How does an antibody hold a helix whose exposed face mixes greasy side chains with a charged carboxylate? The nonpolar part can be buried, but the acid needs new hydrogen-bond partners if it is to give up its water. That was the problem posed by a site, a helix with neighbouring strands and loops, on a prealbumin-like fold domain-containing protein from Planctomycetia.

Here is the target, possibly a single domain of that protein: MTQNNSQQYRLIDAEGVELAHADTIAYFKGVAADLKPGRYTIQEVVADSLGHAHEVRNWGSVTHLADGAIVLHEDDPTT

And here is the starting antibody Fv: VH: EVQLVQSGAEVKKPGASVKVSCKASGYTFTEYPIHWVRQAPGQGLEWMGRINPNSGGTNYAQKFQGRVTMTRDTSISTAYMELSRLRSDDTAVYYCARSFLLYWGQGTLVTVSS VL: QSVLTQPPSVSEAPRQRVTISCSGSSSNLGGPIVHWYQQLPGKAPKLLIYYVNRRAAGVSDRFSGSKSGTSASLAISGLQSEDEADYYCAALDYIIDGWVFGGGTKLTVL

Structure prediction before any mutation:
């Protein structure tokens, strides 16, 4: 069964600037390891079959802790 | 301006170890990971691992696990890569690079010969 | 074996356009952290293109980058003899939790 594969995620900083986008949340652990320590927001972007974004919502965050650990946190799935 | 200046060329025998240094300037050393990449003569680039200079935490490519040690001295803004139990196929130019591989050192030739 | 696949060599006449391909997987070329380096004989790699399509400082606009799916491309227009070099693609890979490189492409300008 074929699904629409237009769902993507984006990583944004505290100013709302997009730092990366990817099909897979795990990609952002690799990105965050090379970013300054801090918390970075991950948003889910749902696009139509033509690739146009129609929905953007927070998925959660990735945090590069001061001790070097990288932590993903999925937000509570709410509306 | 960001600069990464590496130690000079080394000649080693098989079984020895080598420690290459990478002195950073032009930025806050502890804010950006340092990567090590090598290139054997006539061959391509090979990622060896990275170090977080703030914590000292490391992540090594699986090929080098158990032979490579990456360290740093934050008081002199210097990263180090030590490779042990050298063999002839470790002959390469070793580069340090800052996060996202956007800034590179000049390279250090390490020759391993009997 | 390199993780990213590049043709071993390409050639094209002066003033023409050439493309160099870089093929990977979703764990690396599925994301935007993709770079291209030029390496002249005996020199360190020089960053040309970062984040798929951004030119590094001082790099001619004859160099451009693109990506579609898990394939990236470097295009060089107006070929000149000084463009003869090895070219490498590089990417962040989230499974390796590190960096992967292409095997390099030797460009000859004929």
């Amino acid at each position: 069964m074929t699904q629409n594969n237009s769902q993507q995620y984006r990583l944004i900083d505290a100013e709302g600037v997009e730092l990366a986008h990817a099909d897979t949340i795990a990609y952002f652990k690799g990105v965050a390891a090379d970013l300054k320590p801090g918390r970075y927001t991950i948003q889910e972007v749902v696009a139509d079959s033509l690739g146009h974004a129609h929905e953007v919502r927070n998925w959660g965050s990735v945090t590069h802790l001061a001790d070097g650990a990288i932590v993903l946190h999925e937000d509570d799935p709410t509306t | 301006e960001v600069q990464l200046v590496q130690s000079g060329a080394e000649v080693k025998k098989p079984g020895a170890s080598v420690k290459v240094s990478c002195k950073a300037s032009g930025y806050t050393f502890t804010e950006y990971p340092i990567h090590w990449v090598r290139q054997a003569p006539g061959q391509g680039l090979e990622w060896m691992g990275r170090i977080n200079p703030n914590s000292g935490g490391t992540n090594y490519a699986q090929k080098f696990q158990g032979r490579v040690t990456m360290t740093r001295d934050t008081s002199i803004s210097t990263a180090y890569m030590e490779l042990s139990r050298l063999r002839s196929d470790d002959t390469a130019v070793y580069y340090c690079a800052r996060s996202f591989l956007l800034y590179w050192g000049q390279g250090t030739l390490v020759t391993v010969s009997s | 074996q390199s993780v990213l696949t590049q043709p071993p060599s390409v050639s094209e006449a002066p003033r023409q356009r050439v493309t160099i391909s870089c093929s990977g997987s979703s764990s690396n070329l599925g994301g935007p952290i993709v770079h291209w380096y030029q390496q002249l004989p005996g020199k360190a790699p020089k960053l040309l293109i970062y984040y798929v399509n951004r030119r590094a400082a001082g790099v001619s606009d004859r160099f451009s980058g693109s990506k579609s799916g898990t394939s990236a491309s470097l295009a060089i227009s107006g070929l000149q003899s000084e463009d003869e070099a090895d070219y490498y693609c590089a990417a962040l890979d989230y499974i390796i939790d590190g960096w992967v490189f292409g095997g390099g492409t030797k460009l000859t300008v004929l």

All the structures and outcomes I describe are a model's predictions, plausible but never measured. Numbering runs sequentially along each chain. Antibody residues carry the label VH or VL, and unlabelled residues belong to the target.

At the start, VL Ile33, VL Leu92 and VL Tyr94 gathered around Tyr27 on the helix. Further along it, VH Phe100 lay against Val31, Asp34 and Leu35, while VH His35 and VL Trp99 hydrogen-bonded to Asp34. Each design was made from the best sequence so far, which I call the parent sequence, and compared with it.

The first design paired VH E31D with VL W99Y, and my guess from the model is that it strengthened binding. In CDR-H1, the shorter VH Asp31 still rested on Lys36 but lost the glutamate's salt bridge. In CDR-L3, VL Tyr99 kept the hydrogen bond to Asp34, offering a hydroxyl in place of an indole NH. These contacts did not explain the gain, and neither replacement could be credited alone. Both went into the parent sequence.

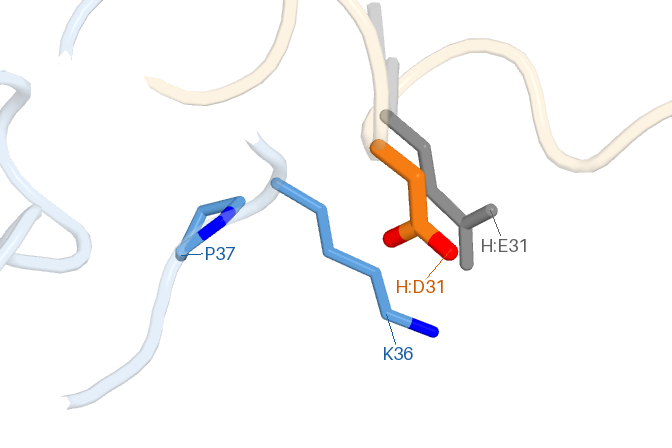
VH E31D near Lys36 and Pro37, with the old side chain in gray, the new one in orange and target residues in blue. Only one of the repeated predictions is pictured each time, with dashes for its possible hydrogen bonds; only those that persist from model to model count as bonds in the text.

VH P33D was classed by the prediction as strongly affinity-reducing. This CDR-H1 proline had sat against Asp34, and with aspartate there the model could not place the antibody reliably. Presumably a second carboxylate was repelled by the target's own. The proline stayed.

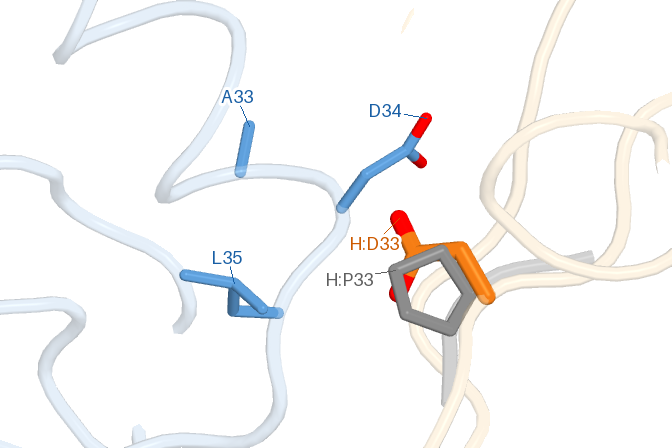
VH P33D with Ala33, Asp34 and Leu35.

With VH P33T and VH G57A, the parent sequence was outperformed as a predicted binder. VH Thr33 kept the contact with Asp34 and added a hydrogen bond to the backbone of Ala33, plausibly because a small, neutral hydroxyl can approach an acid without repulsion. In CDR-H2, VH Ala57 grazed Asp67 and Gly68, where glycine had made no lasting contact. Their shares of the gain could not be separated, and both were carried forward.

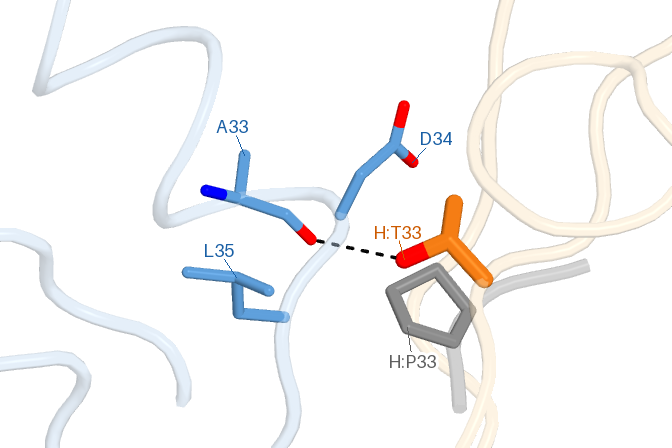
VH P33T with Ala33, Asp34 and Leu35.

In the variant with VH F100E and VL G31V, modelled recognition was far poorer, and no dependable pose emerged. In CDR-H3, VH Phe100 had covered Val31 and Leu35 beside Asp34, so glutamate would have brought charge to a greasy patch next to an acid. I suspect that most, but VL Gly31 in CDR-L1 had skimmed His21 and Tyr27, and valine may have crowded them. Neither replacement was kept.

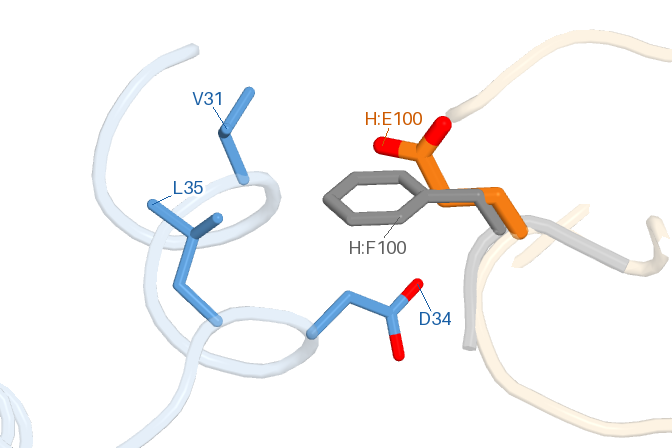
VH F100E, laid onto the parent's pose, with Val31, Asp34 and Leu35.

VL G31T with VL L92G, I would expect, greatly weakened binding. Again the model found no convincing placement. In CDR-L3, VL Leu92 had fitted against Tyr27, Gly30 and Val31, and glycine probably left a hollow there. The threonine, branched like the earlier valine, may also have contributed. The parent sequence stood.

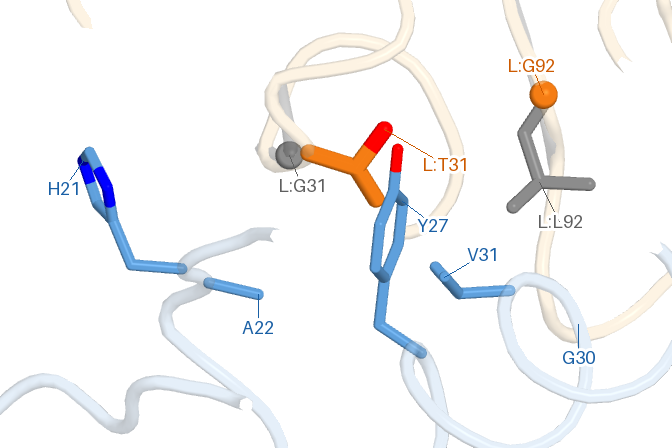
VL L92G and VL G31T, laid onto the parent's pose, with His21, Tyr27, Gly30 and Val31.

VL L92Y fell in the strongly affinity-reducing class of predictions and was dropped. The tyrosine still met Tyr27 and Gly30, and hydrogen-bonded to the Gly30 backbone, while VH Thr33 gained a bond to Asp34. But the contact with Val31 disappeared. I infer that leucine's compact, branched shape mattered more than the added polar bonds.

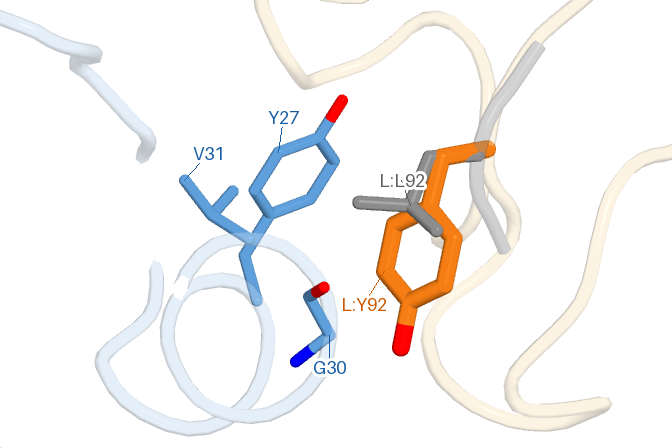
VL L92Y with Tyr27, Gly30 and Val31.

Against VH S55T, the parent sequence remained much the better predicted binder. Serine and threonine both leaned on Asp67 from CDR-H2, so the contacts offered no explanation. Perhaps the extra methyl group disturbed the loop.

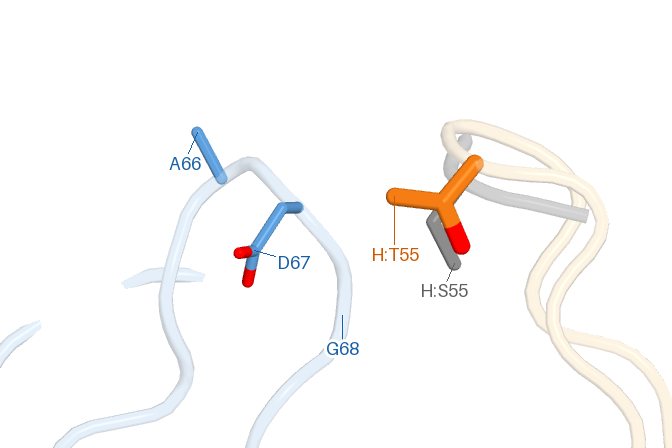
VH S55T with Ala66, Asp67 and Gly68.

In the VL N28T variant, computed recognition was poorer. Both side chains only brushed Tyr27 from CDR-L1, leaving the loss unexplained by target contacts. The asparagine was retained.

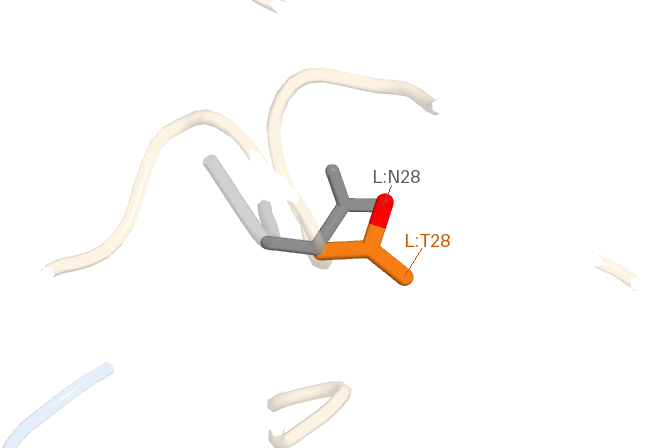
VL N28T, with no target residue close enough to be drawn.

My reading of the model is that VH N52K with VL S27G left binding about unchanged. In CDR-H2, VH Lys52 preserved the asparagine's hydrogen bond to His64, lay along that residue and Ala33, and reached the Gly68 backbone. In CDR-L1, VL Gly27 was as peripheral to Tyr27 as the serine had been. Elsewhere, VH Thr33 bonded to Asp34 and VL Tyr94 slipped off Thr24. The added contacts brought no net benefit, and the design was not adopted.

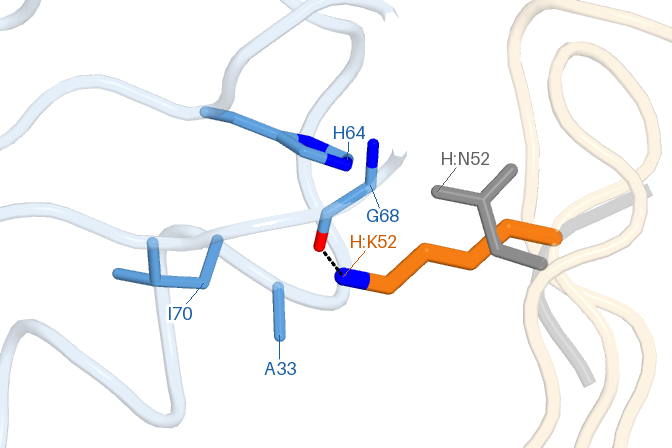
VH N52K with Ala33, His64, Gly68 and Ile70.

For VL P32R, the predicted classification was affinity-enhancing. This CDR-L1 proline had lain on Ala20, His21 and Tyr27. The arginine packed only on His21, but also formed a backbone-to-backbone hydrogen bond with it. Remember that proline lacks a backbone NH, so replacing it supplies a donor. VL Gly30 also paired with the Asp23 backbone, and VL Tyr51 gained a hydrogen bond to Glu18 and contact with Ala20. The benefit therefore seemed to come from settling against the target's strand more than from positive charge. This became the parent sequence.

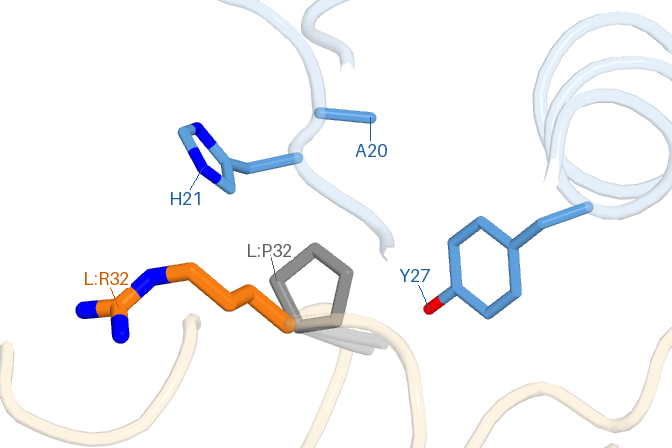
VL P32R with Ala20, His21 and Tyr27.

With VH S99A and VL I96V, the parent sequence was roughly matched in predicted binding, and it stayed. In CDR-H3, VH Ser99 had by now acquired a hydrogen bond to the Asp34 backbone, which alanine gave up while keeping the packing. In CDR-L3, neither VL Ile96 nor its replacement engaged the target consistently.

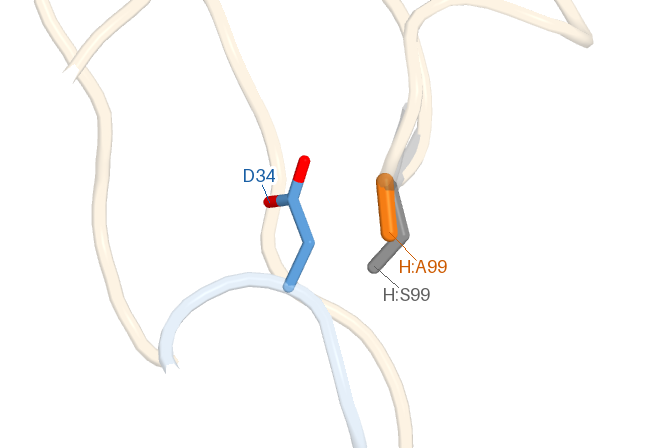
VH S99A with Asp34, in the design that included VL I96V.

In the variant with VH S99A alone, modelled recognition was essentially intact. Alanine again sat against Asp34, suggesting that the hydroxyl was dispensable, although VL Tyr51 lost its bonds to Glu18 and the His21 backbone. With nothing gained, the serine remained.

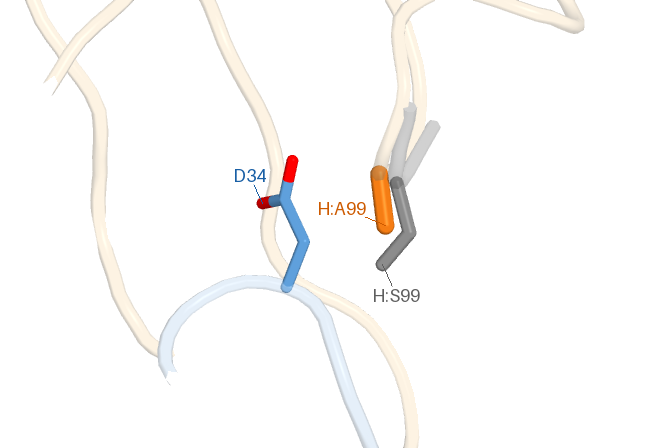
VH S99A with Asp34.

My guess, following the prediction, is that VH N52Y with VL L92Y weakened binding greatly. VH Tyr52 traded the hydrogen bond to His64 for packing against it and Pro37. VL Tyr92 again bonded to the Gly30 backbone and missed Val31, and VH Thr33 again bonded to Asp34. Since VL L92Y had been so costly alone, it could account for this loss, leaving VH N52Y unjudged. Both were discarded.

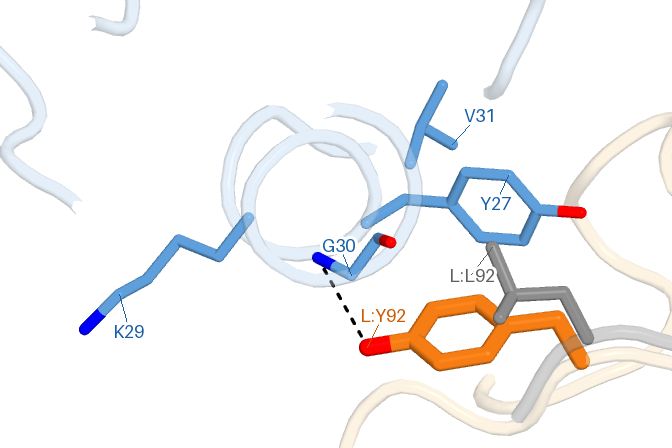
VL L92Y with Tyr27, Lys29, Gly30 and Val31.

VL Y51W was classed as affinity-reducing in the model and was set aside. From CDR-L2, the tyrosine had packed on Ala20 and hydrogen-bonded to Glu18 and the His21 backbone. Tryptophan lay on Leu19 and Ala20 without those bonds, so a larger ring apparently could not make up for the lost polar contacts.

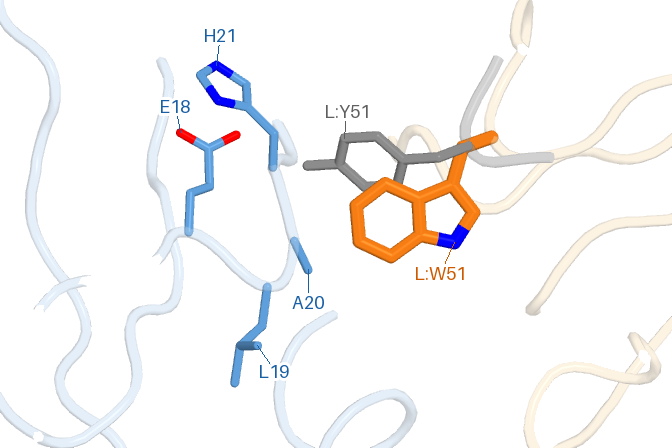
VL Y51W with Glu18, Leu19, Ala20 and His21.

Set beside VH F100L, the parent sequence was still the better computed binder. Leucine kept the backbone hydrogen bond and packing with Asp34, but no longer reached Val31 or Leu35. Across the interface, VL Tyr51 lost its hold on Glu18, Ala20 and His21. Being hydrophobic seemed insufficient here without the ring's breadth.

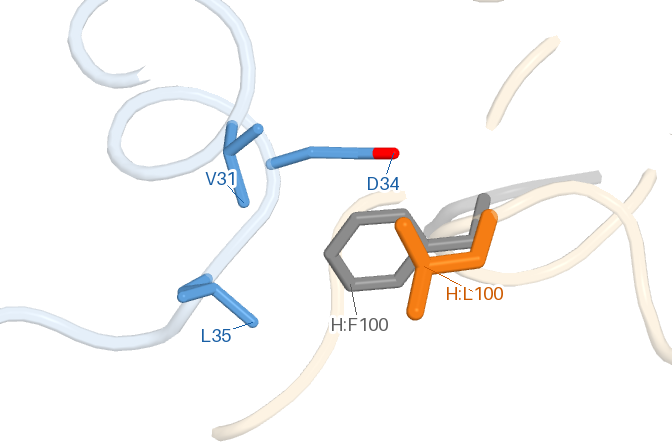
VH F100L with Val31, Asp34 and Leu35.

In the variant with VH D31S and VH S99A, predicted recognition was about the same. VH Ser31 rested on Lys36 as aspartate had, now joined by VH Tyr32, and VH Ala99 again packed on Asp34 without the serine's hydrogen bond. As VH S99A was neutral alone, the charge facing Lys36 appeared optional. The parent sequence was kept.

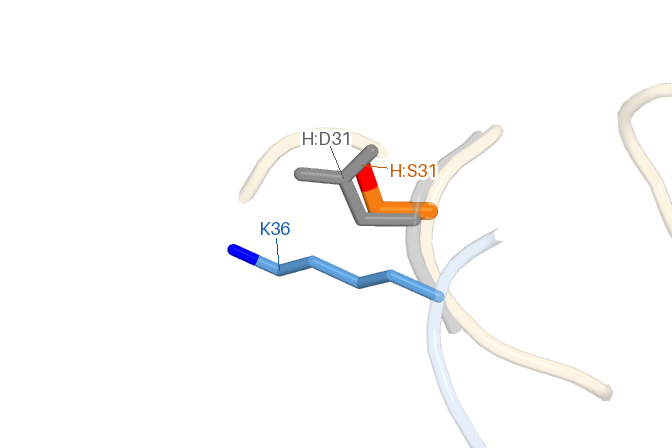
VH D31S with Lys36.

The best design overall thus carried VH E31D, VH P33T, VH G57A, VL P32R and VL W99Y. It was predicted to bind far better than the start, with a confidently modelled interface.

Its sequence was: VH: EVQLVQSGAEVKKPGASVKVSCKASGYTFTDYTIHWVRQAPGQGLEWMGRINPNSGATNYAQKFQGRVTMTRDTSISTAYMELSRLRSDDTAVYYCARSFLLYWGQGTLVTVSS VL: QSVLTQPPSVSEAPRQRVTISCSGSSSNLGGRIVHWYQQLPGKAPKLLIYYVNRRAAGVSDRFSGSKSGTSASLAISGLQSEDEADYYCAALDYIIDGYVFGGGTKLTVL

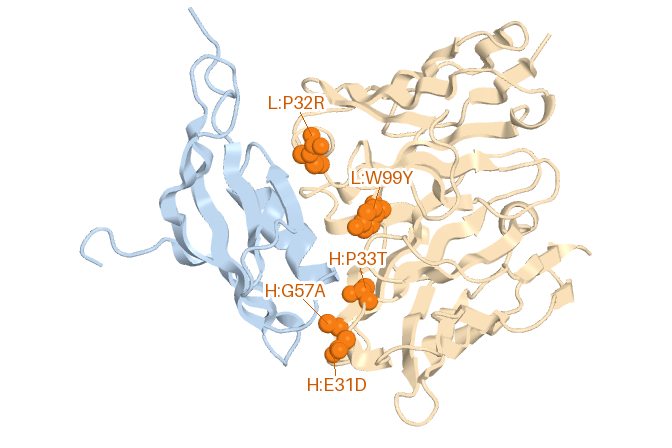
The whole final complex, with the target in pale blue, the antibody in pale orange and side chains that differ from the start as orange spheres.

So what did this target want? On the helix, the predictions favored well-fitted nonpolar side chains: VH Phe100 over Val31 and Leu35, and VL Leu92 against Tyr27, Gly30 and Val31, with VL Ile33 and VL Tyr94 also on Tyr27. Around Asp34, they favored neutral hydrogen-bonding groups, namely VH Thr33, VH His35 and VL Tyr99, with a small residue at VH position 99. Along the strand, they favored a free backbone NH at VL position 32 and tyrosine at VL position 51.

They argued against an acid beside Asp34, a smaller side chain at VH position 100, and tyrosine or probably glycine at VL position 92. They also preferred VH Ser55 and VL Asn28 to threonine, for reasons the contacts never revealed.